Tuning a nanobody against a Streptomyces VOC domain protein

The starting design is a nanobody (VHH) modelled against a VOC domain-containing protein from Streptomyces, whose sequence here may be a single domain. The structures and outcomes below all come from computation, with no assay behind them.

Target: MKQQPAPNAPSICPYLFYRDPAKGFAFLLEAFGLEKRTVHEVDGQVLNAQAGLGPYTVFVGQARTERKLQPASELPAVHAGVMMVVDDVDAHYRRAHQAGAVIEYEPRDMPYGLREYGARDLEGNLWFFASHLTS

Starting nanobody: QVQLVESGGGLVQAGGSLRLSCTASGYTSDIVLMAWYRQAPGKERELVAAIFDNGLTNYADSVKGRFTISRDNTKNTVSLQMDSLKPEDTAVYYCNAANLDRDRLSFVHFWGQGTQVTVSS

Modelled complex:
Amino acid sequence: MKQQPAPNAPSICPYLFYRDPAKGFAFLLEAFGLEKRTVHEVDGQVLNAQAGLGPYTVFVGQARTERKLQPASELPAVHAGVMMVVDDVDAHYRRAHQAGAVIEYEPRDMPYGLREYGARDLEGNLWFFASHLTS
Amino acid sequence: QVQLVESGGGLVQAGGSLRLSCTASGYTSDIVLMAWYRQAPGKERELVAAIFDNGLTNYADSVKGRFTISRDNTKNTVSLQMDSLKPEDTAVYYCNAANLDRDRLSFVHFWGQGTQVTVSS
Repeated sequence: MKQQPAPNAPSICPYLFYRDPAKGFAFLLEAFGLEKRTVHEVDGQVLNAQAGLGPYTVFVGQARTERKLQPASELPAVHAGVMMVVDDVDAHYRRAHQAGAVIEYEPRDMPYGLREYGARDLEGNLWFFASHLTS
Repeated sequence: QVQLVESGGGLVQAGGSLRLSCTASGYTSDIVLMAWYRQAPGKERELVAAIFDNGLTNYADSVKGRFTISRDNTKNTVSLQMDSLKPEDTAVYYCNAANLDRDRLSFVHFWGQGTQVTVSS
């Protein structure tokens, strides 16, 4: 486990909204290999949760149409995505593909020094996973 | 807790078509994903096609444009229409359902017994 940052240290964490946060959260663990960190439930319903990769956190929240927080699958387009650097992008891709993630493109070497693939999660959010190219 | 029954396998000549069907029974309210996997002799089981409860689909590259997965949520039935079959499609095809365990926030996978598809040249 990597050392946790000091309290109040600056950080940036993606915050994604799901129509069904329990399903969305479970998919991130199954398909993308993220780790369960925290889950907040009220009356047996998941309101929000945190998934992790090393020291990094992704927040999962409940979509609320009245607050204009809708999952990607209910929108005409997506204009943002989550990029995560992982140890072995080819193994990560195989896991995601076997779990049924929608593959936008397979792993390929990019001119900016990453080997990268793109995928969508259970509710259509856009993800990119990459490993640094060596030498 | 979930039982899956496949049907529709058989022997078909190359270029032909088959339609596989799989019906889920038992506790089906938290099925998130239904899918078809296949395993040829001496090979690892591989995903063929998947469909989520919201209608999103995914296909193996080797079957894109030839196979179509569809789901009837009212009957908890998933079907795989297989067109333009090739000898390389010969395998045992397994239905899979991924059910959400809401206490653990993880998927539990249920498998059918498998149905043989044989494509002759």

Numbering runs sequentially along each chain, with no antibody scheme applied. The nanobody's CDR3 lies along the target helix running from A22 to E30, and CDR2 reaches from that helix to the target loops around G100 and L122. Framework residues Y37, R45 and L47 meet target Q98. Each trial makes one change to the parent, meaning the best design so far, and is compared with it.

The first trial is F52L in CDR2, where the phenylalanine rests against target F27, G100 and L122. Computed binding is about the same, so the parent stays. Leucine keeps only target L122, while binder I31 gains a backbone hydrogen bond to target K23, which may offset the loss.

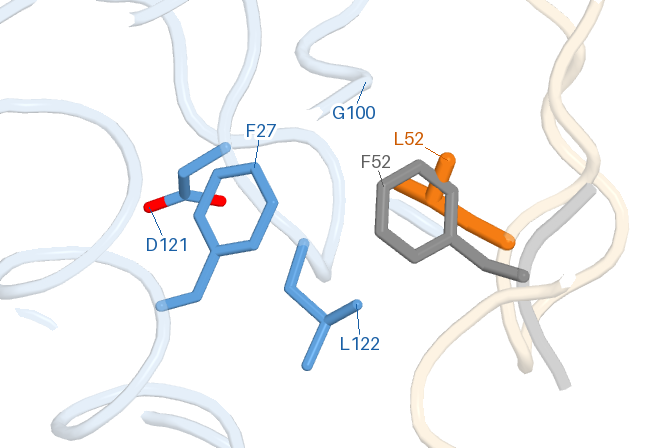
F52L beside target F27, G100 and L122, with the old side chain gray, the new one orange and target residues blue. Here and below, any dashes link polar atoms that lie close in one sampled model; the description keeps to bonds found in a majority of the models.

L56R changes a CDR2 leucine that only grazes target D121, L122 and G124. Predicted affinity falls sharply, and the change is dropped. The arginine sits near target R120, so repulsion between positive charges is a likely cause. Binder N58 also loses its packing against target A101.

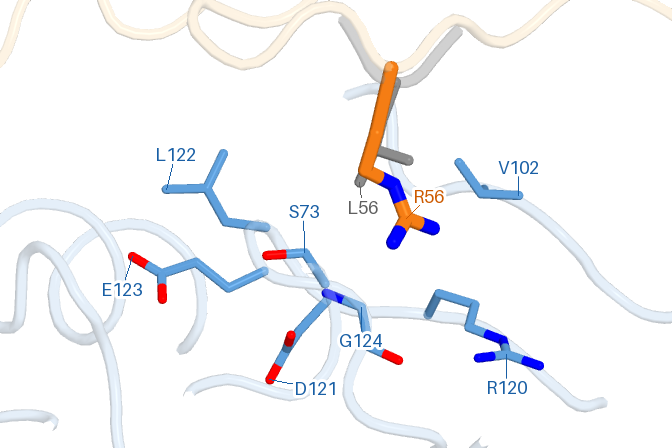
L56R with target V102, R120 and the D121 to G124 stretch.

Next is N58T, also in CDR2. The asparagine hydrogen-bonds to the backbone of target A101 and lies against A101 and V102. This comes out ahead in the prediction and joins the parent. Threonine settles against target G100, and binder Y37 gains packing with target Q98, though binder R102 loses its salt bridge to target D20. A shorter side chain may fit better against this loop, where glycine leaves the backbone exposed.

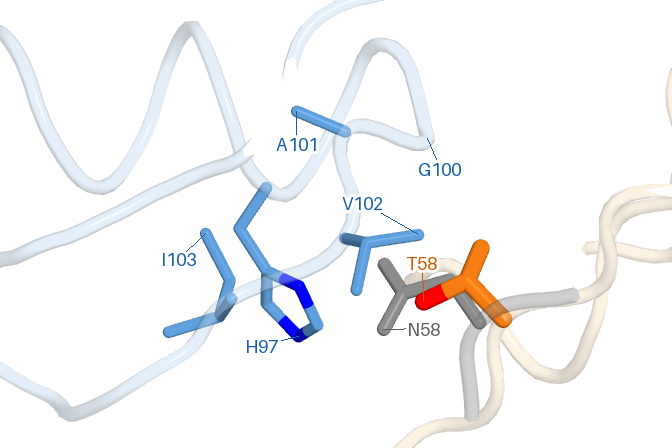
N58T against target G100, A101 and V102.

In this parent, binder L56 leans on target V102, and the trial is L56N. Computed binding goes down, so leucine stays. Asparagine loses that contact and only brushes target L122. Taken with the arginine result, this suggests the position prefers a nonpolar side chain.

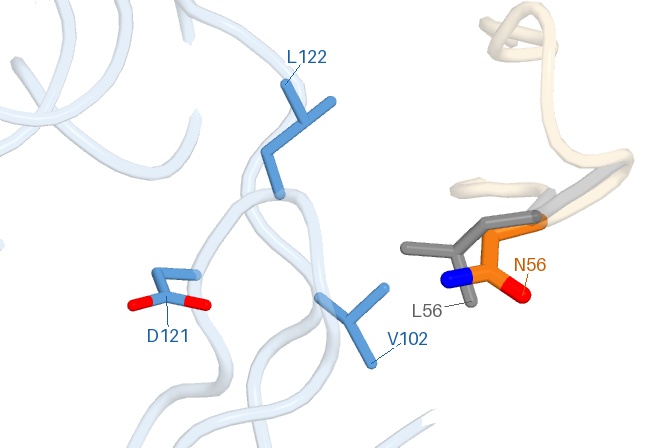
L56N near target V102, D121 and L122.

F52T replaces the ring that touches target F27, G100 and L122. The prediction hardly moves, and the parent is kept. Threonine retains only target L122, but binder L33 now meets target F27, and binder S29 and I31 form backbone hydrogen bonds to target K23. CDR1 appears to compensate, even as the binder loses L56's contact with target V102 and H109's hydrogen bond to target E30.

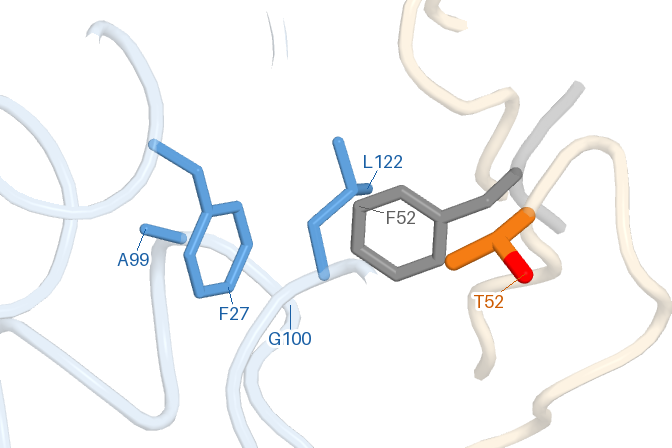
F52T with target F27, G100 and L122.

R104E reverses the charge of a CDR3 residue that has only a glancing contact with target K36. The result is a predicted gain, and the parent becomes N58T/R104E. Glutamate makes a salt bridge with that lysine, and a backbone hydrogen bond links the two residues as well. Putting an acid where one positive charge lay near another is the likely benefit, although binder Y37 gives up its packing with target Q98.

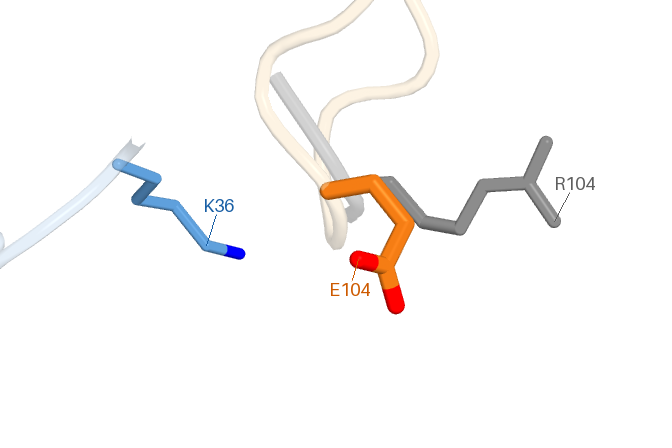
R104E next to target K36.

F107L alters the CDR3 phenylalanine lying across target A26, F27 and E30. Predicted affinity holds level, and the change is not adopted. Leucine reaches the same helix residues, so an aromatic ring seems unnecessary. Elsewhere, the binder gains contacts through I31 and Y37 but loses the E104 salt bridge and a hydrogen bond that the parent's T58 makes to the backbone of target G100.

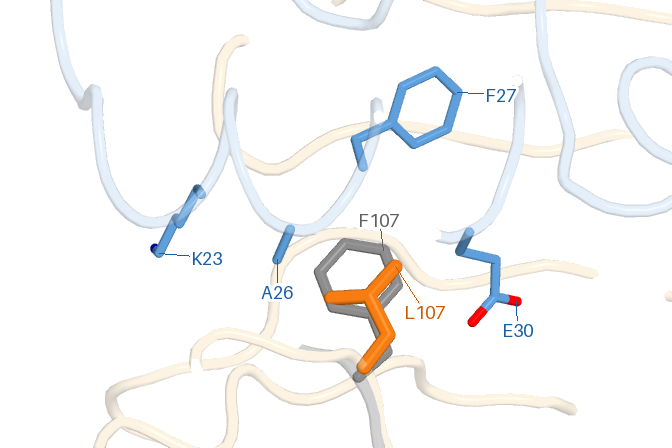
F107L over target A26, F27 and E30.

F107V tries valine over the same target A26, F27 and E30. It brings a large predicted loss and is discarded. Valine still touches A26 and E30 but no longer reaches F27. The T58 and E104 bonds go here too, but leucine tolerated that, so shorter reach is the likelier explanation. The lost contact between binder L56 and target V102 may contribute, and new CDR1 contacts do not make up the difference.

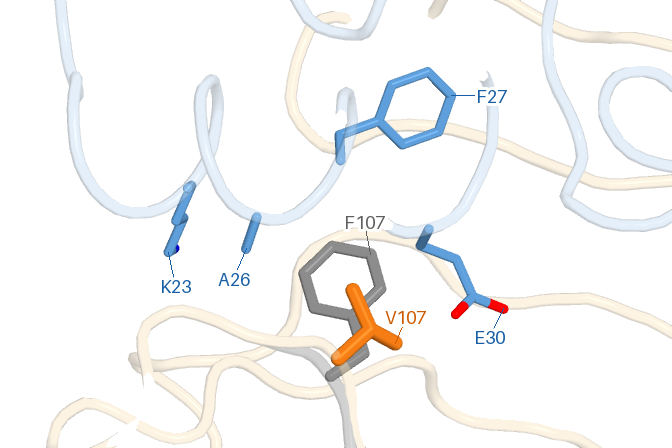
F107V over target A26, F27 and E30.

With T58L, the residue replaced is the threonine that hydrogen-bonds to the target G100 backbone and nestles against G100 and V102. This comes out far behind in the prediction, so threonine remains. Leucine keeps the packing but has no hydroxyl to offer, and binder N54 loses its hydrogen bond to the target L122 backbone. The bulkier side chain probably nudges CDR2 out of place.

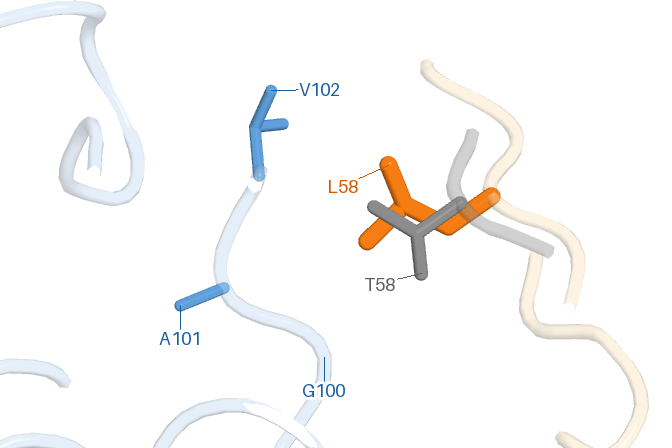
T58L against target G100, A101 and V102.

D53N removes the charge from the CDR2 aspartate that forms a salt bridge with target K23. Computed binding goes down steeply, and the parent stands. Asparagine has almost the same shape yet makes little contact with the lysine, which points to the charge as the useful feature. Other contacts shift too: binder T58 moves its hydrogen bond to target A101, and the E104 salt bridge is lost.

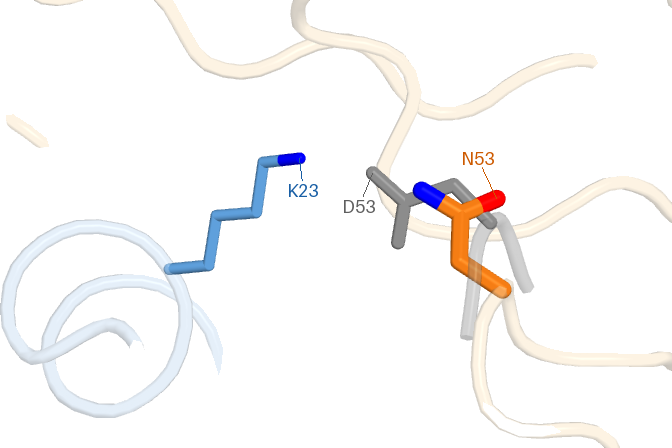
D53N facing target K23.

In CDR1, L33K replaces a leucine that sits just within reach of target A99. Predicted affinity rises, making N58T/R104E/L33K the parent. The lysine hydrogen-bonds to the backbone of A99, at the end of a target helix. Helix ends of this kind expose carbonyl oxygens, which plausibly suit a long, positively charged donor better than a leucine.

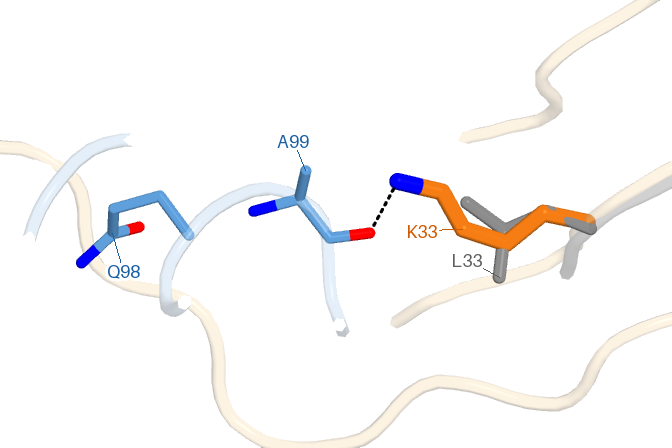
L33K beside target Q98 and A99.

L100M changes a CDR3 leucine resting on target A22. There is no clear predicted gain or loss, and leucine is retained. Methionine spreads over target A22, K23 and A26, but binder D53 loses its packing against K23 and binder R102 ends up near that lysine's like charge. These effects may cancel.

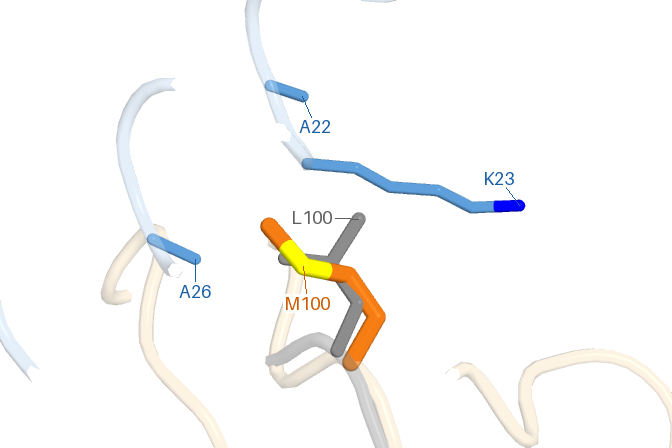
L100M along target A22, K23 and A26.

N54S shortens the CDR2 asparagine that hydrogen-bonds to the backbone of target L122. It comes out behind in the prediction and is set aside. Serine only skims L122 and is probably too short to make the bond. Neighboring contacts also rearrange, with binder T58 switching its hydrogen bond from target G100 to A101.

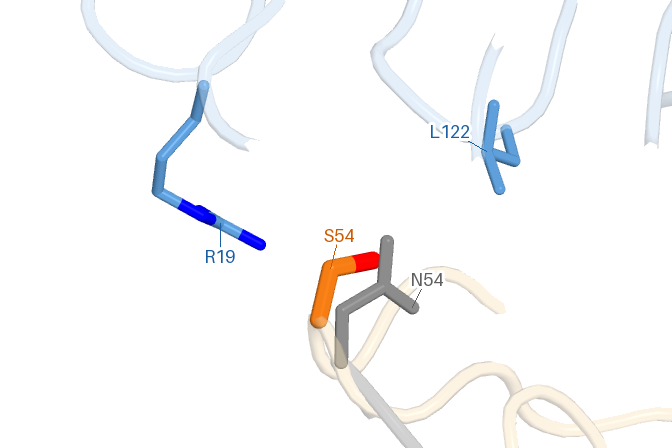
N54S with target R19 and L122.

D53K puts a lysine in place of the aspartate that lies against target K23 and pairs with its charge. Predicted affinity falls, so aspartate stays. The salt bridge gives way to neighboring positive charges, again suggesting that the position wants an acid. The contacts do not explain why this costs less than asparagine did on an earlier parent.

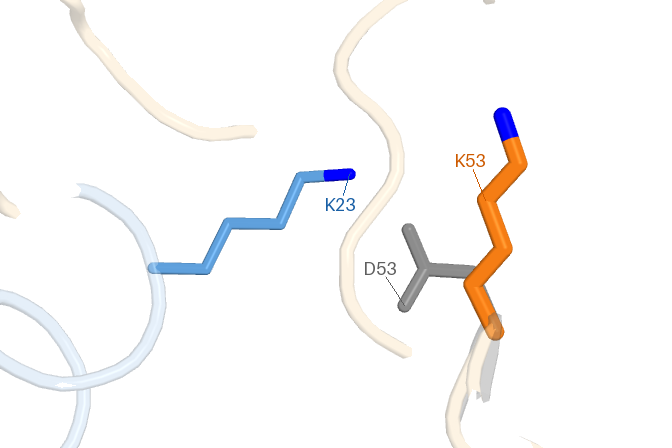
D53K facing target K23.

L105V trims the CDR3 leucine tucked among target A22, F25, V39 and V46. Computed binding is essentially unchanged, and the parent carries on. Valine touches the same residues, and binder Y37 regains packing with target Q98. This hydrophobic patch between helix and strands seems to accept either size.

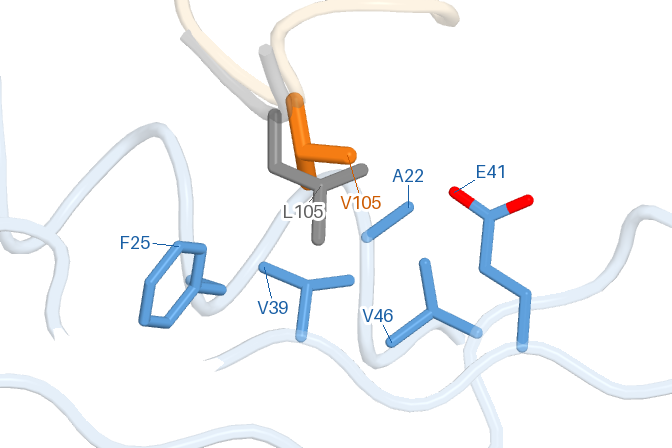
L105V among target A22, F25, V39 and V46.

F52L is now tried on the N58T/R104E/L33K parent, where the ring still contacts target F27, G100 and L122. The predicted loss is large, and phenylalanine is kept. Leucine again holds only L122, but this time no CDR1 hydrogen bond to target K23 appears, and the binder loses both the T58 bond to target G100 and the E104 salt bridge. The parent's accumulated changes may leave less room to compensate, though no single one can be blamed. A change that is neutral in one background need not be neutral in another.

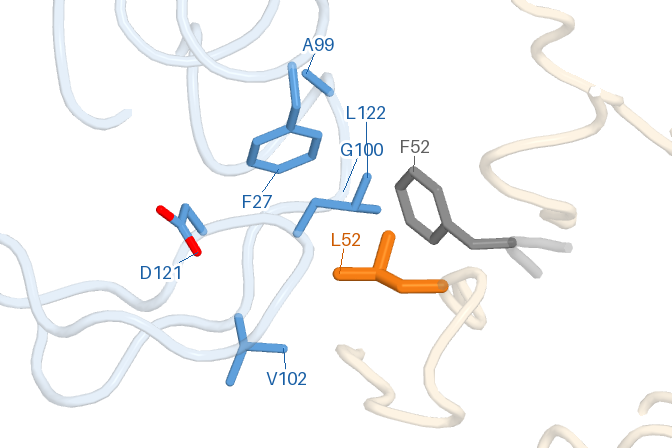
F52L with target F27, G100, V102 and L122.

R102N changes a CDR3 arginine that makes only faint contact with target A22 and E41. The prediction comes out about even, so the parent stays. Asparagine merely grazes target E41, and the position probably contributes little with either side chain.

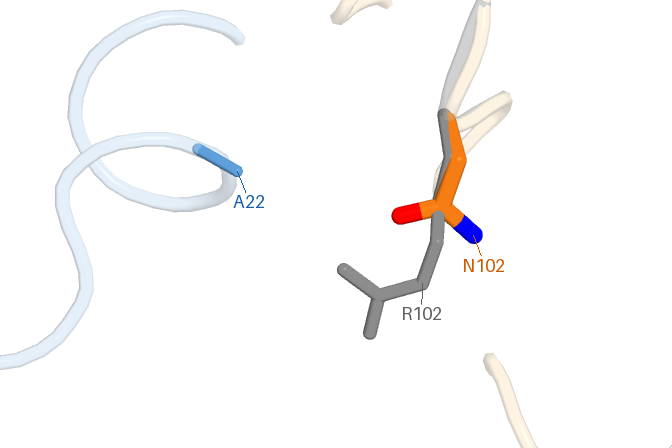
R102N near target A22.

The best design overall is L33K/N58T/R104E, which comes out far ahead of the start in the prediction and has a confidently modelled interface.

Final nanobody: QVQLVESGGGLVQAGGSLRLSCTASGYTSDIVKMAWYRQAPGKERELVAAIFDNGLTTYADSVKGRFTISRDNTKNTVSLQMDSLKPEDTAVYYCNAANLDRDELSFVHFWGQGTQVTVSS

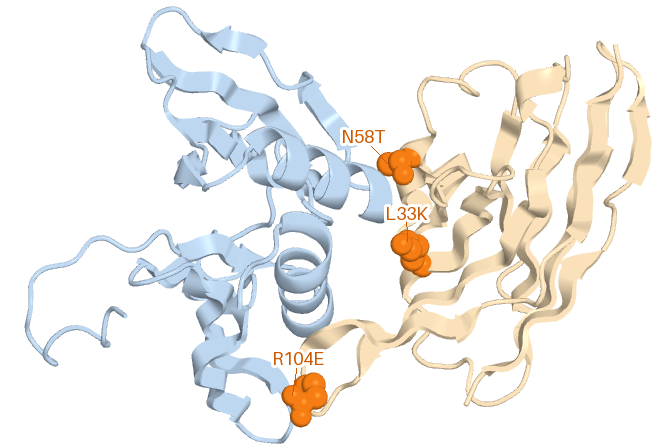
The final complex, with the target pale blue, the binder pale orange and the side chains changed by L33K/N58T/R104E as orange spheres.

For this target, the predictions favor hydrophobic cover over the A22 to E30 helix. Binder position 107 needs enough reach to meet target F27, which phenylalanine and leucine have and valine lacks. Position 52 is best left as phenylalanine in the final background, and leucine suits position 56 beside target V102. There is more freedom at 105 (leucine or valine), 100 (leucine or methionine) and 102 (arginine or asparagine).

Around that core, the predictions favor acids facing the target's lysines, with binder D53 at K23 and binder E104 at K36. They also favor donors of the right length for exposed target backbone: binder K33 to A99, a compact T58 to G100, and N54 to L122. The things to avoid are positive charge near target K23, K36 or R120, a neutral amide at binder position 53, serine at 54, asparagine at 56 and a bulky nonpolar side chain at 58.